Mutations in an antibody Fv directed at a DUF306 domain-containing protein

The target was a DUF306 domain-containing protein from Hyphomicrobiales, and the binder was an antibody Fv made of a heavy-chain and a light-chain variable domain. Residues were numbered sequentially along each chain. Every structure and every outcome described here was computed by a structure prediction model; none has been tested at the bench. Each mutant was built from the parent, meaning the best design so far, and replaced it only when predicted to be better.

Target sequence: MSLDAARMPGSKRIPSLEIGDNGEGVLELWCKGGKGQFSVAGNTIIFVPGAMENRNCPPERAQADDDLLAALGDTATWRRQGDLVTLTGSKTLRFRLNTN

Starting binder sequence: VH: QVQLQQSDAELVKPGASVKISCKASGYTFTNLFIHWAKQKPEQGLEWIGYIFPGNGTTKYNEKFKGKATLTADKSSSTAYMQLNSLTSEDSAVYFCKRWPLDHWGQGTTLTVSS VL: DIQMTQSPASLSVSVGETVTITCRASENINNALAWYQQKQGKSPQLLVYAASILADGVPSRFSGSGSGTQYSLKINSLQSEDFGSYYCQHFLTPPRTFGGGTRLEIK

Backbone model:
């Protein structure tokens, strides 16, 4: 699923998450790629970041990646409405499923 | 092995400030939140706030706004809590902890005495 | 702010007994609840998260249950090492408040 957001100027990338049946996550952020674990219990979701790729990221994309990791790490609940997946903590992240 | 090593006990006078440290090791410091809690012997645990060291994002319990300031130093993998304008009501044990992979520091005892 | 009301405040019990500690949230917390054990003079340790999931290494005599605003921690066949204080905490939205605690003492 891809983040419901505009691309950063000069970027070909929009962040995406792949979440496997066991909660294993493969992440593409604004610059970094990485892995993590999503633990789901009913409406509760907890994200634990794993290894992140050591890339030579521009400062503004490195900052955007850190902001996205903070928002993911602060997530407590999730909801799905059709193709839209919403992760909610102190902030709300919206993702679109990559169907079609 | 994960450790959160807190600074030593402090004895200070009213009106002073103190800065408690929480040095992290055994994991990527910038990946997980550091939370802070206060514990008085008769009053249990109070949540003070958190910081995300990766970007410096903080949230505070309204009760502690103006009292506590949370910071993090990525280069030393150390989180800090500064407490200002100390009174005897600030005498407590203060803990840092990471979340969601829960791990607690050993606690720092603060005694504010005239 | 979400308030957590924990009961009882203290219990005096014998080894082998079964104990239930309750925690009530002032609004629905969607199972975003953790339980901690704190032995005297030590840091708290996580027992349960997401209302019912045992943390690694926690004995199976501990269990968490509940939903919505009502949650419980149960200790079957209490052991001598289980004496201490117990706290609930929600982790839904800041402030992430704790319950008032339950002190579990040997009778």
């Amino acid at each position: 699923m891809s983040l419901d957001a505009a691309r950063m100027p000069g970027s070909k990338r929009i962040p995406s998450l792949e979440i496997g049946d066991n909660g294993e996550g493969v992440l593409e952020l604004w610059c970094k790629g990485g892995k993590g674990q999503f633990s789901v219990a009913g409406n509760t979701i907890i994200f634990v970041p794993g290894a992140m790729e050591n890339r030579n990221c521009p400062p503004e994309r490195a900052q955007a990646d850190d902001d996205l990791l903070a928002a993911l790490g602060d997530t407590a609940t999730w909801r799905r409405q059709g193709d839209l997946v919403t992760l909610t903590g102190s902030k709300t992240l919206r993702f679109r499923l990559n169907t079609n | 092995q994960v450790q959160l090593q807190q600074s030593d006990a402090e004895l200070v006078k009213p009106g002073a400030s103190v800065k408690i440290s929480c040095k992290a090791s055994g994991y990527t410091f910038t990946n997980l939140f550091i939370h802070w809690a206060k514990q008085k012997p008769e009053q249990g645990l109070e949540w003070i706030g958190y910081i995300f060291p990766g970007n410096g994002t903080t949230k505070y319990n309204e009760k502690f706004k103006g009292k506590a300031t949370l910071t993090a130093d990525k280069s030393s993998s150390t989180a800090y809590m500064q407490l200002n304008s100390l009174t005897s009501e600030d005498s407590a044990v203060y803990f840092c902890k990471r979340w969601p992979l829960d791990h607690w520091g050993q606690g720092t005892t603060l005694t504010v005495s005239s | 702010d979400i308030q957590m009301t924990q009961s009882p405040a203290s219990l005096s019990v014998s080894v082998g007994e079964t104990v239930t500690i309750t925690c009530r949230a002032s609004e629905n917390i969607n199972n975003a609840l953790a339980w901690y054990q704190q032995k005297q003079g030590k840091s708290p340790q996580l027992l349960v998260y997401a209302a019912s999931i045992l943390a690694d290494g926690v004995p199976s005599r501990f269990s968490g249950s509940g939903s919505g605003t009502q949650y419980s921690l149960k200790i079957n066949s209490l052991q001598s090492e289980d004496f201490g204080s117990y706290y609930c905490q929600h982790f839904l939205t800041p402030p992430r408040t704790f319950g008032g605690g339950t002190r579990l003492e040997i009778k």

The first mutant carried the heavy-chain mutation L101I. In the parent, L101 lay in CDR-H3 and made a hydrophobic contact with V48 of the target. With L101I, the hold of the binder on the target was predicted to be essentially unchanged, and the parent was kept. I101 still rested against V48. Leucine and isoleucine are both aliphatic and equal in size, which probably explains why the exchange mattered so little.

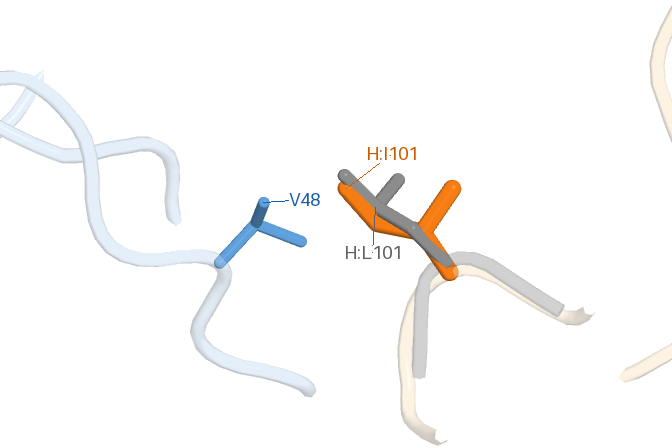
Heavy-chain L101I beside target residue V48, with the old side chain in gray, the new one in orange and the target in blue. Here and below, any dashes link polar atoms that lie close in one sampled model; the text goes by what most predictions agree on, which may be fewer bonds.

The next mutant carried heavy-chain N55K. N55, in CDR-H2, sat against D66 of the target and hydrogen-bonded to D67. When introduced into this binder, N55K was predicted to impair binding to the target severely, and the parent stayed in place. The model did not settle on a reliable placement for the mutant, so its contacts could not be read. On charge alone, a lysine might have been expected to suit two aspartates. The contacts do not explain why it failed, although loss of the asparagine's hydrogen bond may have contributed.

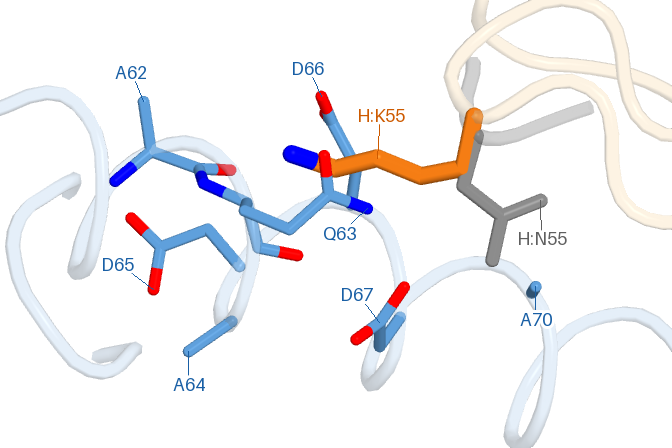
Heavy-chain N55K, laid onto the parent's pose, near target residues D66 and D67.

Two heavy-chain mutations were then combined, F52Y and L101I. F52, in CDR-H2, packed against L69 and A70 of the target, while L101 touched V48. Binding affinity following F52Y and L101I was predicted to turn out about the same, and neither mutation was carried forward. Y52 kept both L69 and A70, and I101 kept V48. Tyrosine retains the aromatic ring of phenylalanine, which likely allowed it to fill the same role despite its added hydroxyl.

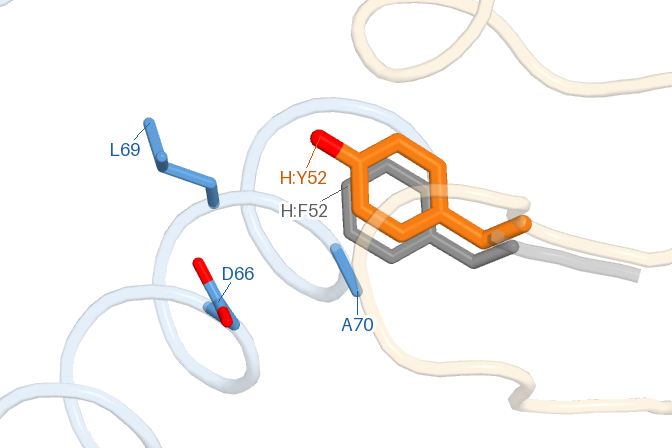
Heavy-chain F52Y near target residues L69 and A70.

The following mutant paired heavy-chain F52D with light-chain R96L. F52 made its hydrophobic contacts with L69 and A70, and R96, in CDR-L3, formed a salt bridge with D74 of the target. Given both mutations, the binder was predicted to bind the target much worse, and the parent was retained. No trustworthy arrangement of the complex emerged. A charged aspartate is poorly suited to a hydrophobic contact, and leucine cannot form a salt bridge, so either change could have done harm; the pair does not show which mattered more.

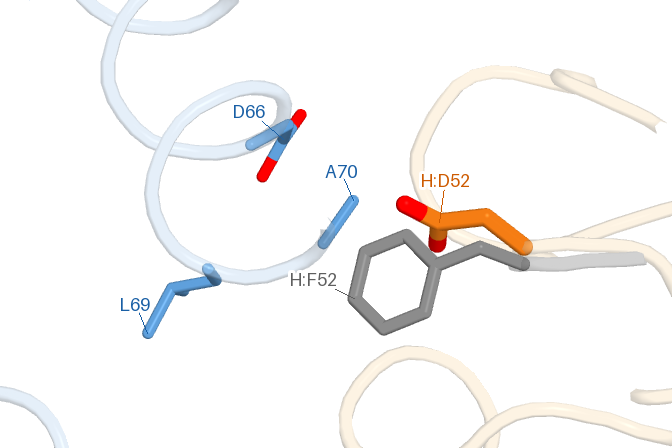
Heavy-chain F52D, laid onto the parent's pose, near target residues L69 and A70.

Next came heavy-chain Y50Q together with heavy-chain F52L, both in CDR-H2. Y50 packed against D74 of the target and hydrogen-bonded to it; F52 covered L69 and A70. For the binder carrying Y50Q and F52L, the association with the target was predicted to be strongly disfavored relative to the parent, which remained unchanged. The model could not place this mutant with confidence. Both mutations removed an aromatic ring, a plausible cause of the loss, but their separate contributions cannot be told apart.

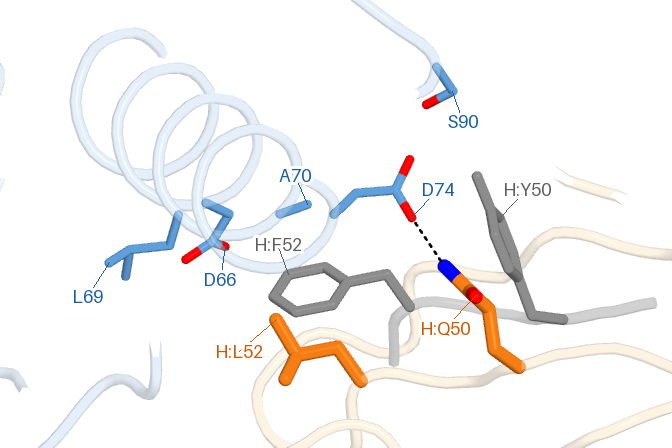
Heavy-chain Y50Q and F52L near target residues L69, A70 and D74.

The next mutation was heavy-chain K59S, also in CDR-H2. K59 made no more than a marginal contact with S90 of the target. K59S within the binding region of the binder was predicted to have a neutral influence on binding, and the parent did not change. S59 had no lasting contact with the target. Since the lysine had contributed so little contact, its replacement by a small polar residue probably left little to lose.

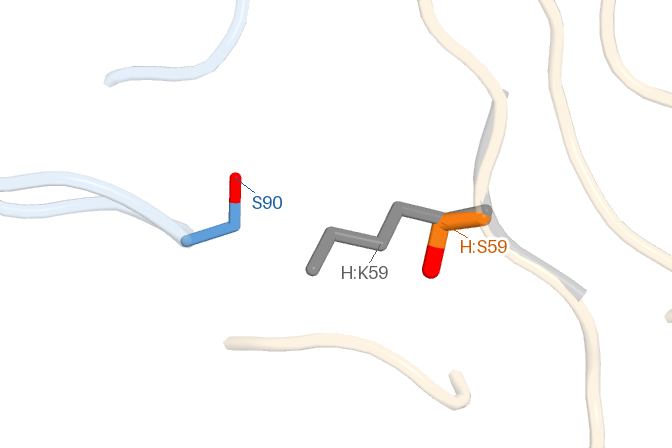
Heavy-chain K59S near target residue S90.

A mutant with one change in each chain followed: heavy-chain F52M and light-chain A50F. F52 packed against L69 and A70, and A50, in CDR-L2, sat against T44 of the target. With F52M and A50F, the hold of the binder on the target was predicted to loosen greatly, so the parent was kept. M52 held A70 but lost L69. F50 reached S39, I46 and V48, yet the whole pose shifted: heavy-chain L101 lost V48, light-chain Y49 lost I46 and light-chain F91 lost T44. The much larger side chain at position 50 may have forced this shift, although the part played by F52M was not isolated.

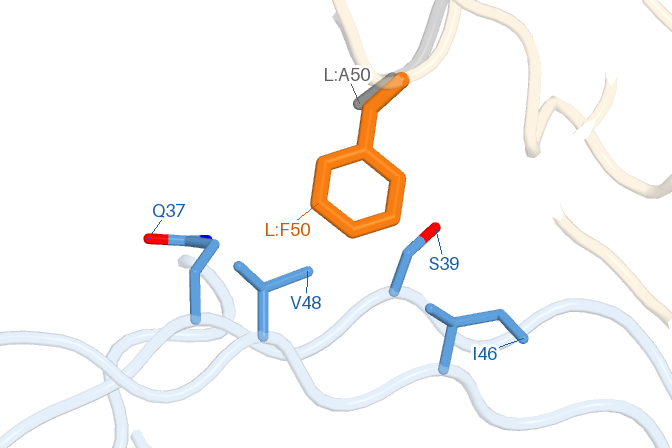
Light-chain A50F near target residues S39, I46 and V48, with the old binder laid onto the new pose.

The next mutant combined heavy-chain F33N with light-chain I53R. F33, in CDR-H1, packed against A70, G73 and D74 of the target, and I53, in CDR-L2, touched A41. When introduced into this binder, F33N and I53R were predicted to impair binding severely, and the parent stood. The mutant had no dependable pose. Each mutation put a polar or charged side chain where a hydrophobic one had made contact, which may account for the loss, but the pair leaves their shares unknown.

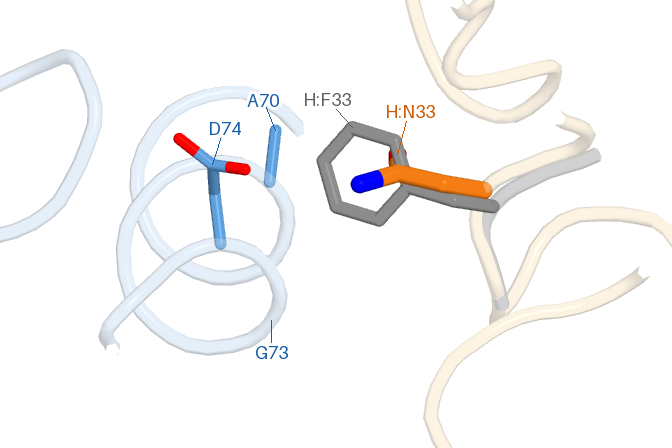
Heavy-chain F33N near target residues A70, G73 and D74.

Heavy-chain P100I was then tried alone. P100, in CDR-H3, lay against I46 and V48 of the target. Binding affinity following P100I was predicted to turn out lower, a plain loss though not among the largest, and the proline was retained. I100 kept only a faint contact with I46 and none with V48, while heavy-chain Y50 gained a hydrogen bond to S90. Isoleucine is itself hydrophobic, so polarity was not the problem; the reduced contact with the two target residues is the likelier reason.

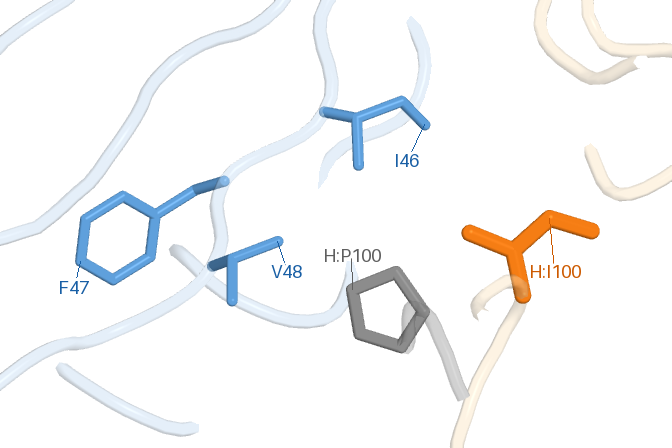
Heavy-chain P100I near target residues I46 and V48.

The next mutant carried heavy-chain N31L and light-chain R96H. N31, in CDR-H1, touched P49 of the target, and R96 formed the salt bridge with D74. Given N31L and R96H, the binder was predicted to bind the target better, and this mutant became the new parent, with both mutations carried forward. L31 rested against P49 and also M52, whereas H96 made no stable contact. The added hydrophobic contact may have helped, but with two mutations together the gain cannot be assigned to either. It does suggest that the salt bridge was dispensable in this setting.

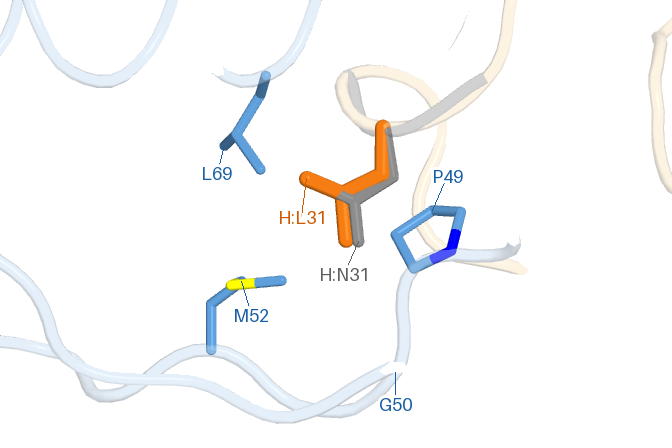
Heavy-chain N31L near target residues P49 and M52.

From the new parent, heavy-chain G54R was combined with light-chain P94Y. G54, in CDR-H2, only grazed D66 of the target, and P94, in CDR-L3, packed against S90. For the binder carrying G54R and P94Y, the association with the target was predicted to be strongly disfavored relative to the parent, which was kept. The model gave no reliable pose. Both new side chains were much bulkier than the old ones, and crowding is one possible reason; the opposite charges of arginine and D66 evidently did not rescue the pair.

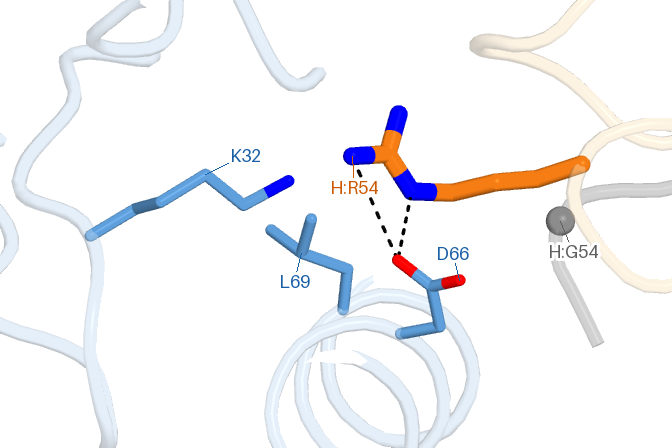
Heavy-chain G54R near target residue D66.

The next mutant returned heavy-chain position 31 to asparagine, L31N, and added heavy-chain T57S. L31 touched P49 and M52, while T57, in CDR-H2, had no steady contact with the target. L31N and T57S within the binding region of the binder were predicted to have a neutral influence on binding, and the parent kept L31 and T57. N31 held P49 but not M52, S57 brushed A70, and heavy-chain L32 lost its contact with P49. The leucine at position 31 was therefore not clearly needed, though a small compensating effect of T57S cannot be excluded.

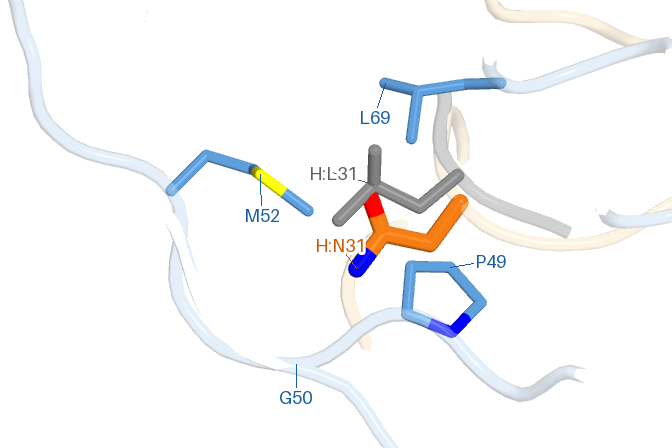
Heavy-chain L31N near target residues P49 and M52.

Heavy-chain F33N was then paired with heavy-chain L101W. F33 packed against A70, G73 and D74, and L101 against V48. With F33N and L101W, the hold of the binder on the target was predicted to loosen greatly, and the parent was unchanged. N33 retained only a slight contact with G73, while W101 still met V48. The loss of the large aromatic side chain at position 33 is the more visible defect, but the tryptophan was not tested separately.

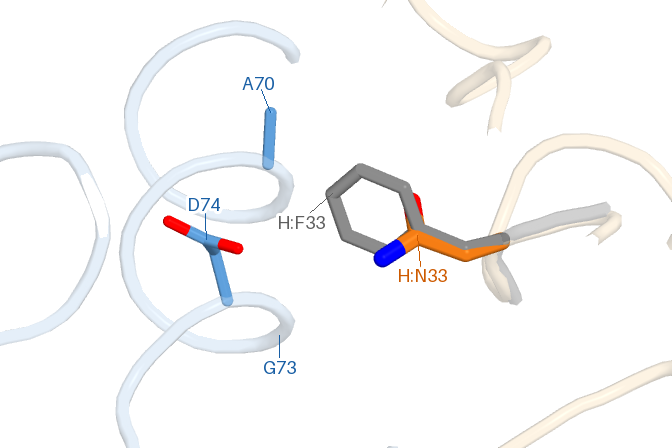
Heavy-chain F33N near target residues A70, G73 and D74.

Another pair joined heavy-chain F33T with heavy-chain F52W. F33 covered A70, G73 and D74, and F52 covered L69 and A70. When introduced into this binder, F33T and F52W were predicted to impair binding severely, and neither was adopted. No credible pose was obtained. Threonine is smaller than phenylalanine and lacks its ring, which may have weakened the contact, whereas tryptophan is aromatic but larger. Which of the two did the damage remains open.

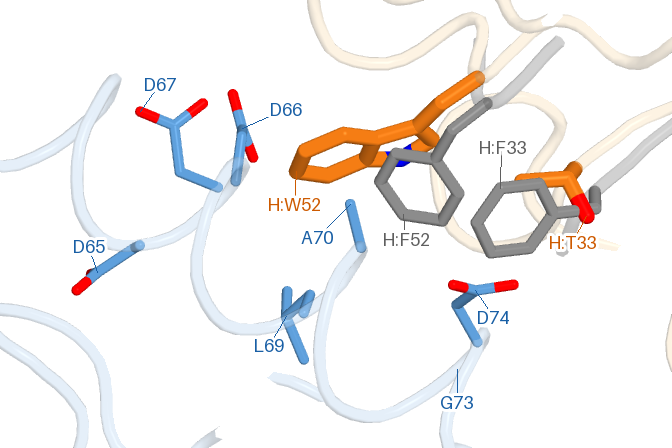
Heavy-chain F33T and F52W, laid onto the parent's pose, near target residues L69, A70, G73 and D74.

Heavy-chain F52Y was next tested on its own in the current parent, where F52 still packed against L69 and A70. Binding affinity following F52Y was predicted to turn out about the same, and F52 was kept. Y52 made both contacts. As in the earlier combination with L101I, the retained aromatic ring probably made the two residues interchangeable here.

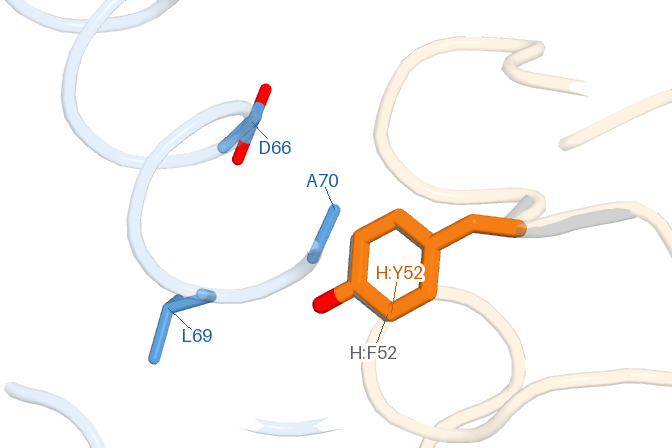
Heavy-chain F52Y near target residues L69 and A70.

The last mutation was heavy-chain L32F. L32, in CDR-H1, touched P49 of the target. Given L32F, the binder was predicted to bind the target better, and the mutant became the new parent. F32 met V48 as well as P49, although light-chain P94 lost its contact with S90. The larger aromatic side chain likely covered more of this hydrophobic patch, and because the mutation was made alone, the predicted gain belongs to it.

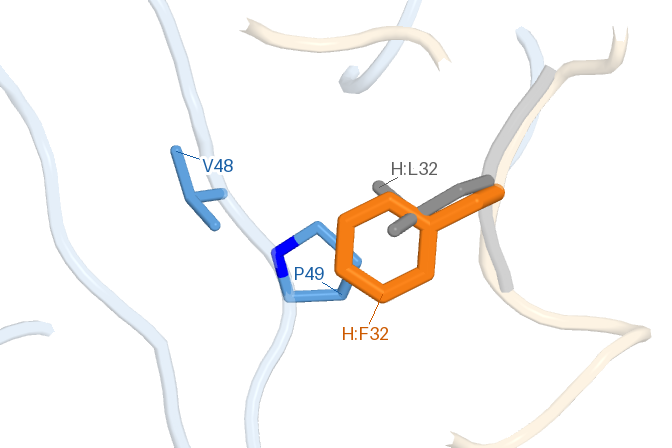
Heavy-chain L32F near target residues V48 and P49.

The best design overall was this last mutant, with heavy-chain N31L and L32F and light-chain R96H. It was predicted to bind far better than the starting binder.

Final binder sequence: VH: QVQLQQSDAELVKPGASVKISCKASGYTFTLFFIHWAKQKPEQGLEWIGYIFPGNGTTKYNEKFKGKATLTADKSSSTAYMQLNSLTSEDSAVYFCKRWPLDHWGQGTTLTVSS VL: DIQMTQSPASLSVSVGETVTITCRASENINNALAWYQQKQGKSPQLLVYAASILADGVPSRFSGSGSGTQYSLKINSLQSEDFGSYYCQHFLTPPHTFGGGTRLEIK

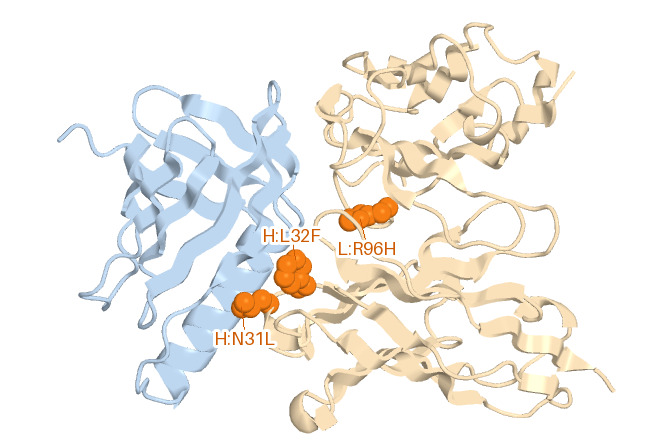
The whole final complex, with the target in pale blue, the binder in pale orange and the side chains that differ from the start as orange spheres.

Taken together, the predictions favored a binder that presents hydrophobic, largely aromatic side chains from the heavy chain. At position 32, phenylalanine was preferred to leucine against V48 and P49 of the target. Position 33 appeared to need its phenylalanine against A70, G73 and D74, since asparagine and threonine both accompanied large losses, though always alongside another mutation. Position 52 accepted phenylalanine or tyrosine against L69 and A70; aspartate, leucine, methionine and tryptophan all appeared in much poorer mutants, but never alone. In CDR-H3, proline was favored at position 100, and leucine or isoleucine served equally at position 101.

Near the acidic residues D66 and D67, the predictions favored keeping asparagine at heavy-chain position 55 and advised against assuming that a positive charge would help. Heavy-chain position 59 was tolerant, and leucine at position 31 was acceptable without being clearly required. On the light chain, the salt bridge from position 96 to D74 could be given up when N31L was also present. Small A50 near T44 and hydrophobic I53 near A41 are sensibly kept, with the caution that their replacements were tested only in pairs.